Side-chain substitutions in a minibinder against a DeoR sensor domain protein

The target was a DeoR C-terminal sensor domain-containing protein from Flavobacteriaceae.

Target sequence: MSLLHDDQVIIMSGGSTNLVFAKLIPSDLKATIYTYSLPIAMQLSQHPNIDLIFIGGKMQKNAMVTIGMDVIQVVSKIKADICFIGASSINIKQGLTEVGYEVSMVKKAMIEASDKVVSMFSSNKLNTKMPHVVCDLNQLDTIVTNLEPEDIRLEEYRKSGVFIL

Starting minibinder sequence: SLSEEEEEQLIMALVAVAVFYANIGGDPDEIKRHLRSLSDRASAVFDEPFSLELSDDGSEFVLTDPDGKKRRFRLRQ

Co-folded model of the target and the binder:
């Protein structure tokens, strides 16, 4: 549907995988993209057809992302078709988890604001945990890893019902 | 050459672009053209031969890494 193509609203979290993704978005693609990641916003500011909204706020310098209530309030009002969210850790019992409390809160809002949630992580994140729960696995639509979808290490994730690419 | 981590990130990013295209929709011929451009861009940016293509029957995406290893995937309908 051409309207869906022209009207897509997307939220992108920070992280190096999302930055590579941002670098590869085709130049003729039209979409609205919200991000709270400074490197991703800088990358997308050069894209000719993306309507980029950088969500300002207090910077967490380690991750080069904005955090805090200012960011959460903006994100909470977005009705996103899809979000692309990186993960520090993923496991069966706790779902996605994060190192930092404030980053976890922004990611919670991002997930709540989005119709579809795509999480991207390398295999070394499987079966690990960090202190702050972001969401349960059942809140994810799709996970993307570097492993083949049939890899035995993904068996329990397949059984949970999440779609794996 | 890419580190293992960089290669993993590129693989995941290429899959994310495919998810992006499926979510947006579009003409299959336009998608094939964009995939060729994407493959060229990814290969140039990372100085390694990567490609992302549609299979011969058009039913799935095929990602080929620098070693020639192929990863095939279908997107949710």
């Amino acid at each position: 549907m051409s309207l869906l193509h022209d009207d897509q609203v997307i939220i992108m979290s920070g992280g190096s995988t999302n930055l590579v993704f941002a670098k590869l978005i085709p130049s003729d693609l039209k979409a609205t993209i919200y991000t709270y990641s400074l490197p991703i916003a800088m990358q997308l500011s050069q894209h000719p057809n993306i309507d980029l909204i950088f969500i300002g706020g207090k910077m967490q310098k380690n991750a080069m992302v904005t955090i805090g209530m200012d960011v959460i309030q903006v994100v909470s009002k977005i009705k996103a078709d899809i979000c692309f969210i990186g993960a520090s850790s993923i496991n069966i019992k706790q779902g996605l988890t994060e190192v930092g409390y404030e980053v976890s809160m922004v990611k919670k809002a991002m997930i709540e604001a989005s119709d579809k949630v795509v999480s991207m992580f390398s295999s070394n994140k499987l079966n690990t945990k960090m202190p702050h729960v972001v969401c349960d696995l059942n809140q994810l639509d799709t996970i993307v890893t570097n492993l083949e979808p049939e890899d035995i290490r993904l068996e329990e994730y397949r059984k949970s019902g999440v779609f794996i690419l | 050459s890419l580190s293992e981590e960089e290669e993993e990130q590129l693989i995941m990013a290429l899959v994310a672009v495919a998810v992006f295209y499926a979510n947006i929709g579009g003409d299959p011929d336009e998608i094939k053209r964009h995939l060729r451009s994407l493959s060229d861009r990814a290969s140039a940016v990372f100085d390694e031969p990567f490609s992302l293509e549609l299979s011969d029957d058009g039913s799935e995406f095929v990602l080929t890494d620098p070693d020639g290893k192929k990863r095939r995937f279908r997107l949710r309908q």

All structures and effects on binding described here came from computational prediction, and none was measured in the laboratory.

In the first variant, A16F+R76F produced looser predicted binding than the starting design. Ala16, in the binder's first helix, had rested against target Phe21 and Phe84, and the larger phenylalanine also reached Val118 and Met120. Near the binder's C-terminus, Arg76 had formed a salt bridge and a backbone hydrogen bond with target Asp141 while lying against Phe163, whereas Phe76 only grazed Phe163. Crowding at position 16 or the loss of those polar contacts could have been responsible, but the substitutions were not separated.

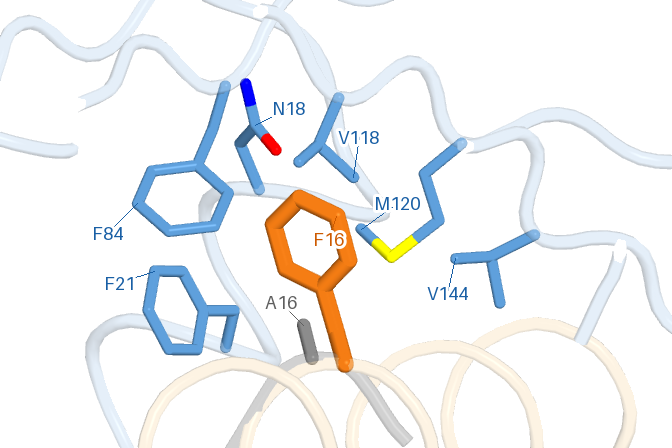
A16F beside target Phe21, Phe84, Val118 and Met120, with the old side chain in gray, the new one in orange and target residues in blue. Each close-up shows one of several predicted models, with close polar atoms joined by dashes; only those that persist from model to model count as bonds in the text.

Predicted binding with A16N+R74V worsened sharply. The binder could no longer be placed reliably on the target. Its loop residue Arg74 had only brushed target Phe163 and Leu165, so suspicion fell more on Asn16, a polar amide facing two aromatic rings, although the pair left this unproven.

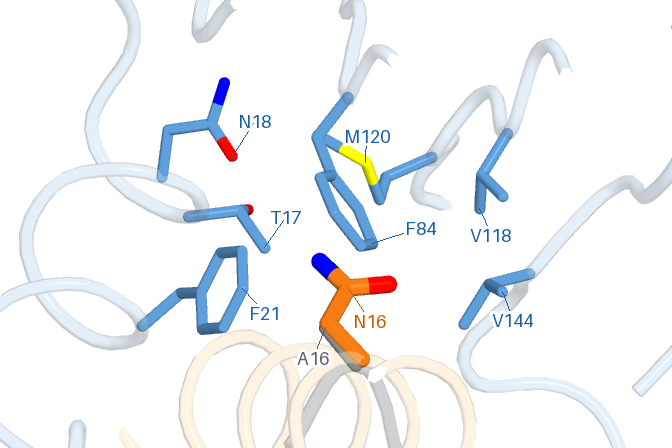
A16N near target Phe21, Phe84 and Met120.

The binder was next altered by F20L+Y21E, both in the first helix, and its modelled grip loosened. Phe20 had contacted target Ile10 and Leu29; leucine kept Ile10 but exchanged Leu29 for Phe21. Binder Tyr21 had leaned on target Pro26, which glutamate scarcely reached. Removing two rings probably left this nonpolar surface less well covered.

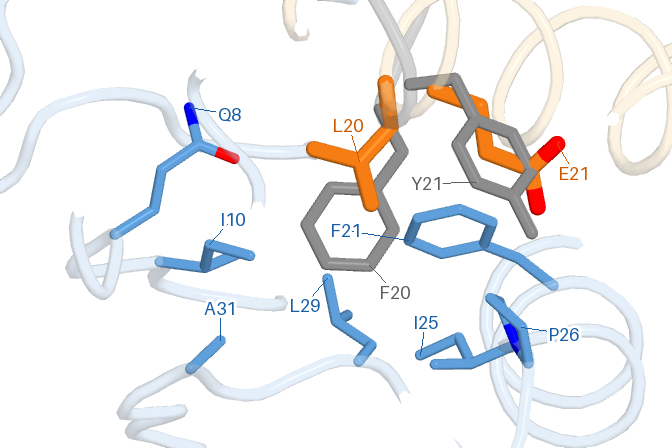
F20L+Y21E with target Ile10, Phe21, Pro26 and Leu29.

Given G25A+R41M, the binder was expected to bind worse. Its loop position 25 made no lasting target contact with either residue. In the second helix, Arg41 had hydrogen-bonded to the backbone of target Lys23 and lain against Leu24. Methionine preserved the nonpolar contact but had no side-chain donor for the bond. Binder Asn23 also lost its hydrogen bond to target Gln8.

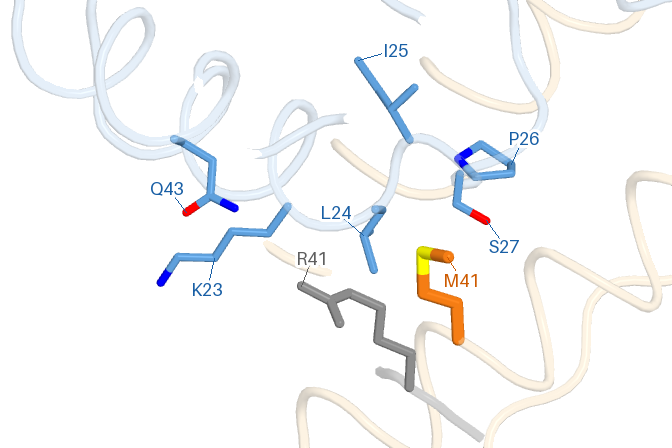
R41M beside target Lys23 and Leu24.

For G25A alone, predicted binding was about steady, and the starting design remained the running best. Ala25 again found no stable partner on the target, and its neutrality pointed to R41M as the likely cause of the preceding decline. Binder Asn23 lost its hydrogen bonds to target Gln8 and Lys116 without evident net cost, suggesting that they contributed little.

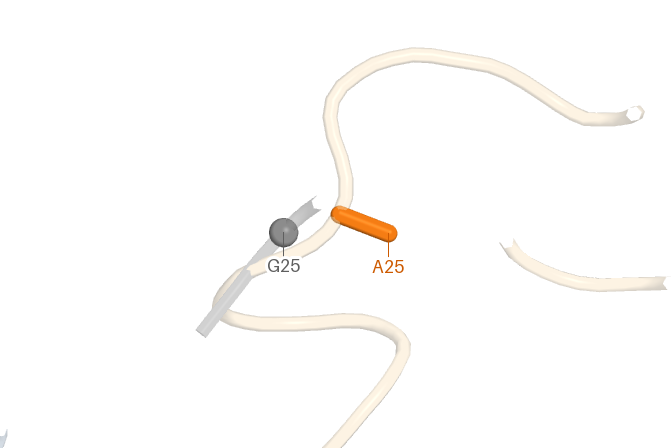
G25A, with no target residue near enough to be drawn.

A13I, compared with the running best, produced far looser predicted binding. Ala13, in the first helix, had sat against target Val20 and Phe21, and with isoleucine no dependable arrangement of the complex emerged. Because both side chains are nonpolar, size was the probable difficulty: a branched group may have kept the helix from settling where a methyl group had fitted.

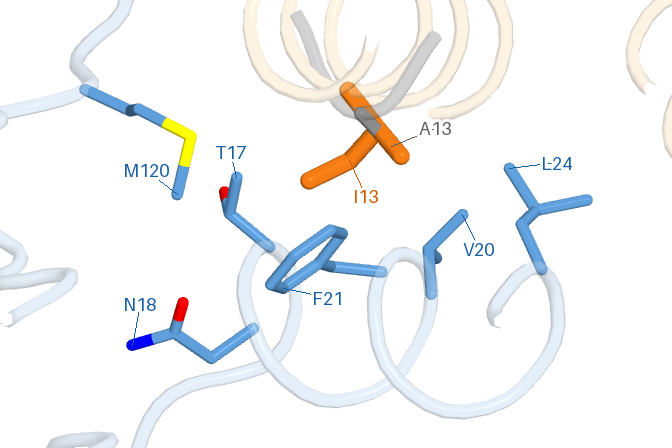
A13I facing target Val20 and Phe21.

Computed binding with R71N worsened. From the binder's third strand, Arg71 had donated hydrogen bonds to the backbone of target Thr145, Asn146 and Leu147 and lain along Glu148. Asparagine made none of these bonds and only skimmed Glu148. This target loop appeared to favor the reach and multiple donors of arginine.

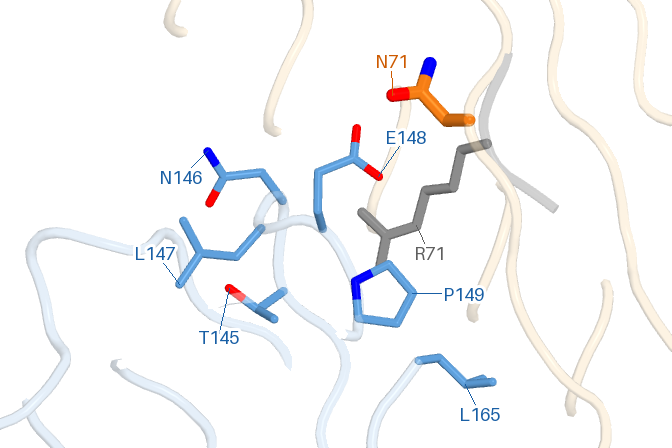
R71N beside target Thr145, Asn146, Leu147 and Glu148.

The binder was then altered by V17M, which greatly tightened its predicted grip and was carried forward in the running best. Like valine, this first-helix methionine contacted target Phe21. Nearby, binder Leu10 gained contact with target Leu24, and binder Ala16 with target Met120, while the binder's Tyr21 left target Pro26 and its Asn23 lost the bond to target Lys116. The longer, flexible side chain may have helped the helix seat itself, although the contacts did not explain so large a gain.

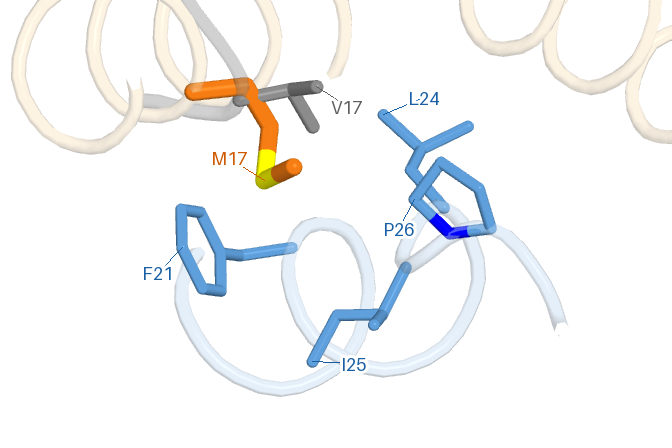
V17M with target Phe21, Leu24, Ile25 and Pro26.

With F73R+Q77N added, the binder was predicted to bind worse than the new running best. Phe73, in the third strand, had rested on target Leu165. Arginine kept that contact, reached Pro149 and formed a salt bridge with Glu148, but binder Arg71 lost its bond to the backbone of target Leu147, and binder Leu75 parted from target Leu165. The binder's terminal residue made no persistent contact as either Gln77 or Asn77.

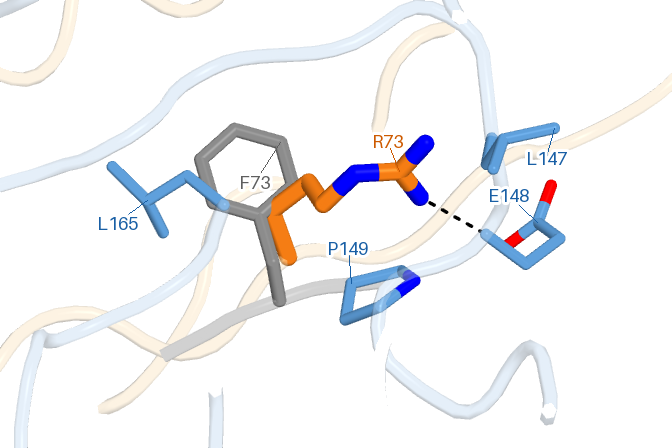
F73R, from F73R+Q77N, near target Glu148, Pro149 and Leu165.

For F73R alone, modelled binding was again lower, so the decline did not require Q77N. Arginine once more added contacts with target Glu148 and Pro149, and the same losses recurred at binder Arg71 and Leu75. The new salt bridge apparently did not compensate for removing the ring and disturbing its neighbors.

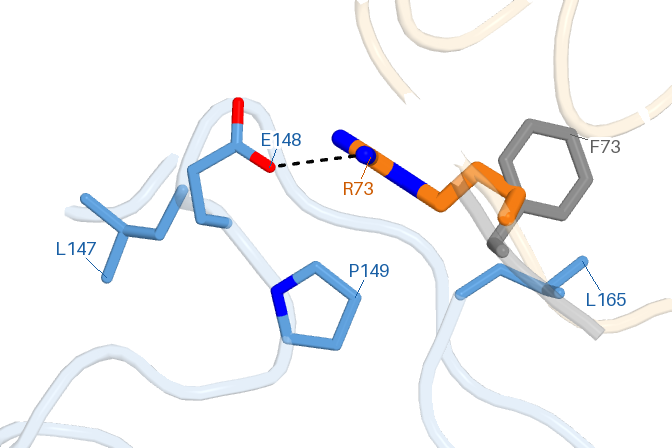
F73R alone with target Leu147, Glu148, Pro149 and Leu165.

Q9E+L75F produced tighter predicted binding than the running best, and both substitutions were retained alongside V17M. In the first helix, Gln9 had hydrogen-bonded to target Ser16 and touched Thr17. Glutamate bonded to both side chains and to the backbone of Thr17, as suits a carboxylate facing hydroxyl and amide donors. In the binder's terminal loop, Phe75 kept leucine's contact with target Leu165 and extended to Phe163. Either change, or both, could have supplied the gain.

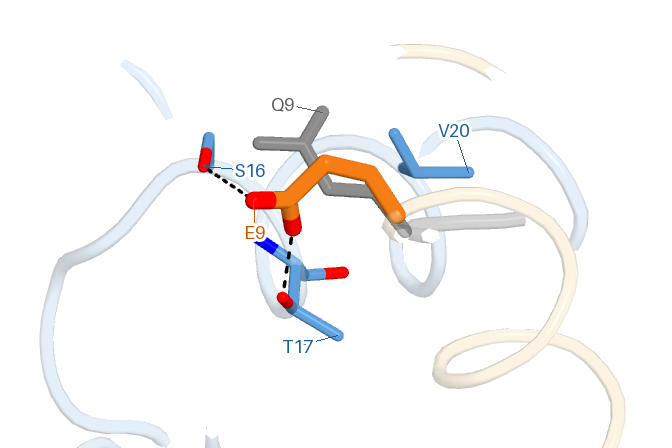
Q9E beside target Ser16, Thr17 and Val20.

On this new background, predicted binding with F73R worsened greatly. Arginine again retained target Leu165 and added Pro149 and the salt bridge to Glu148. Farther away, binder Ala16, Val19 and Asn23 lost contact with target Phe84, Val118 and Ile82, respectively, suggesting that the substitution had shifted how the first helix lay on the target.

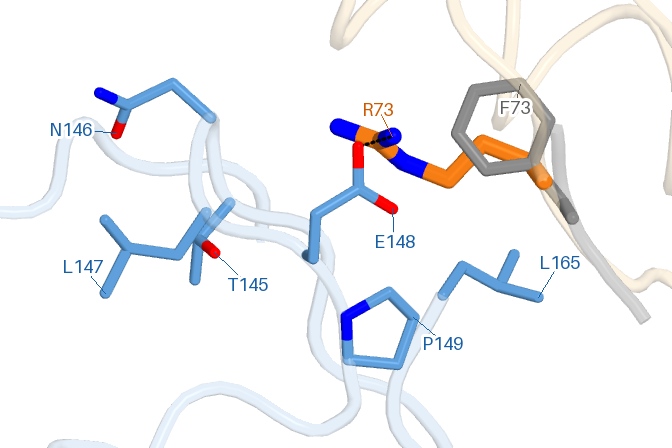
F73R near target Glu148, Pro149 and Leu165, with the old binder superimposed on the new pose.

The binder was altered by N23D, and its computed grip loosened markedly. Asn23, late in the first helix, had lain against target Ile82, whereas aspartate formed a salt bridge with Lys116 instead. Binder Val19, Glu30 and Ile31 also lost contact with target Val118, Leu3 and Leu4, respectively. The cost of partly burying a charge, together with this lost packing, may have outweighed the ion pair.

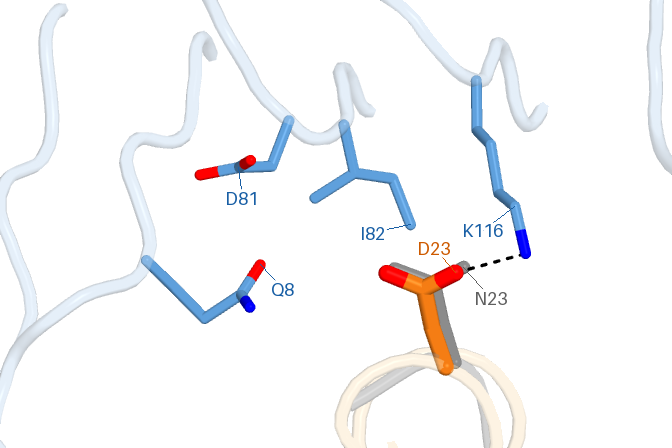
N23D among target Gln8, Asp81, Ile82 and Lys116.

Given F73R+R76S, the binder was expected to bind far worse. In place of phenylalanine's nonpolar contact with target Leu165, Arg73 hydrogen-bonded to the backbone of Thr145, Leu147 and Leu165. Binder Arg76 had no stable target contact in the running best, and serine only grazed target Pro149, Phe163 and Ile164. The outcome resembled that of F73R alone on this background, consistent with backbone bonds being a poor replacement for the ring.

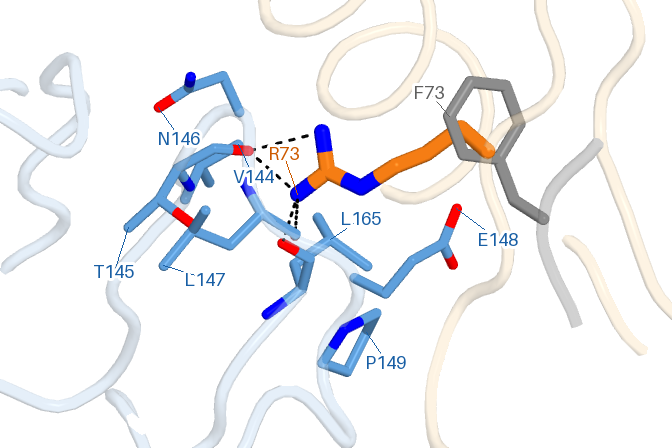
F73R, from F73R+R76S, near target Thr145, Leu147 and Leu165, with the old binder overlaid on the new pose.

For E9V+F20H, predicted binding was much lower, and the complex could not be modelled with confidence. Valine could not reproduce the hydrogen bonds from binder Glu9 to target Ser16 and Thr17. Histidine put a more polar ring where binder Phe20 had met target Ile10, Leu29 and Phe84. Both losses were plausible causes, and their shares remained unknown.

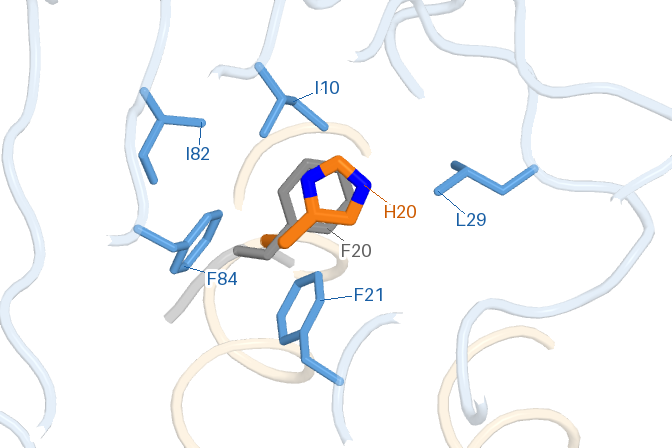
F20H near target Ile10, Leu29 and Phe84, with the variant superimposed on the earlier design's pose.

The best design overall carried Q9E+V17M+L75F. It was predicted to bind far better than the starting design, with a confidently modelled interface.

Final sequence: SLSEEEEEELIMALVAMAVFYANIGGDPDEIKRHLRSLSDRASAVFDEPFSLELSDDGSEFVLTDPDGKKRRFRFRQ

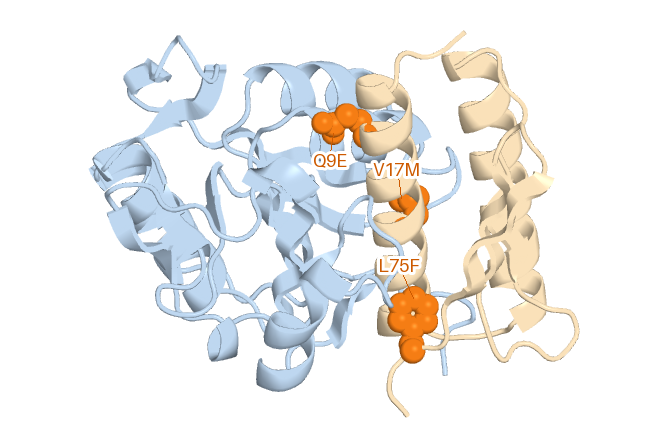
The final complex, with the target in pale blue, the binder in pale orange and the side chains changed by Q9E+V17M+L75F as orange spheres.

Taken together, the predictions favored a binder whose first helix presented a closely fitting nonpolar face to the surface around target Phe21 and Phe84. That face had small alanines at positions 13 and 16, phenylalanine at 20 and, as the clearest single gain, methionine at 17. Binder Phe73 and Phe75 covered target Leu165, with the latter reaching Phe163. The favored polar contacts joined binder Glu9 to target Ser16 and Thr17, and binder Arg41 and Arg71 to the target backbone at Lys23 and around Asn146. The preferences at binder positions 9, 16, 20, 41 and 75 rested on paired substitutions and were less certain. The predictions disfavored enlarging either alanine, making the helix face more polar, replacing those two arginines, or introducing Asp23 or Arg73 into the binder, even when a new salt bridge resulted.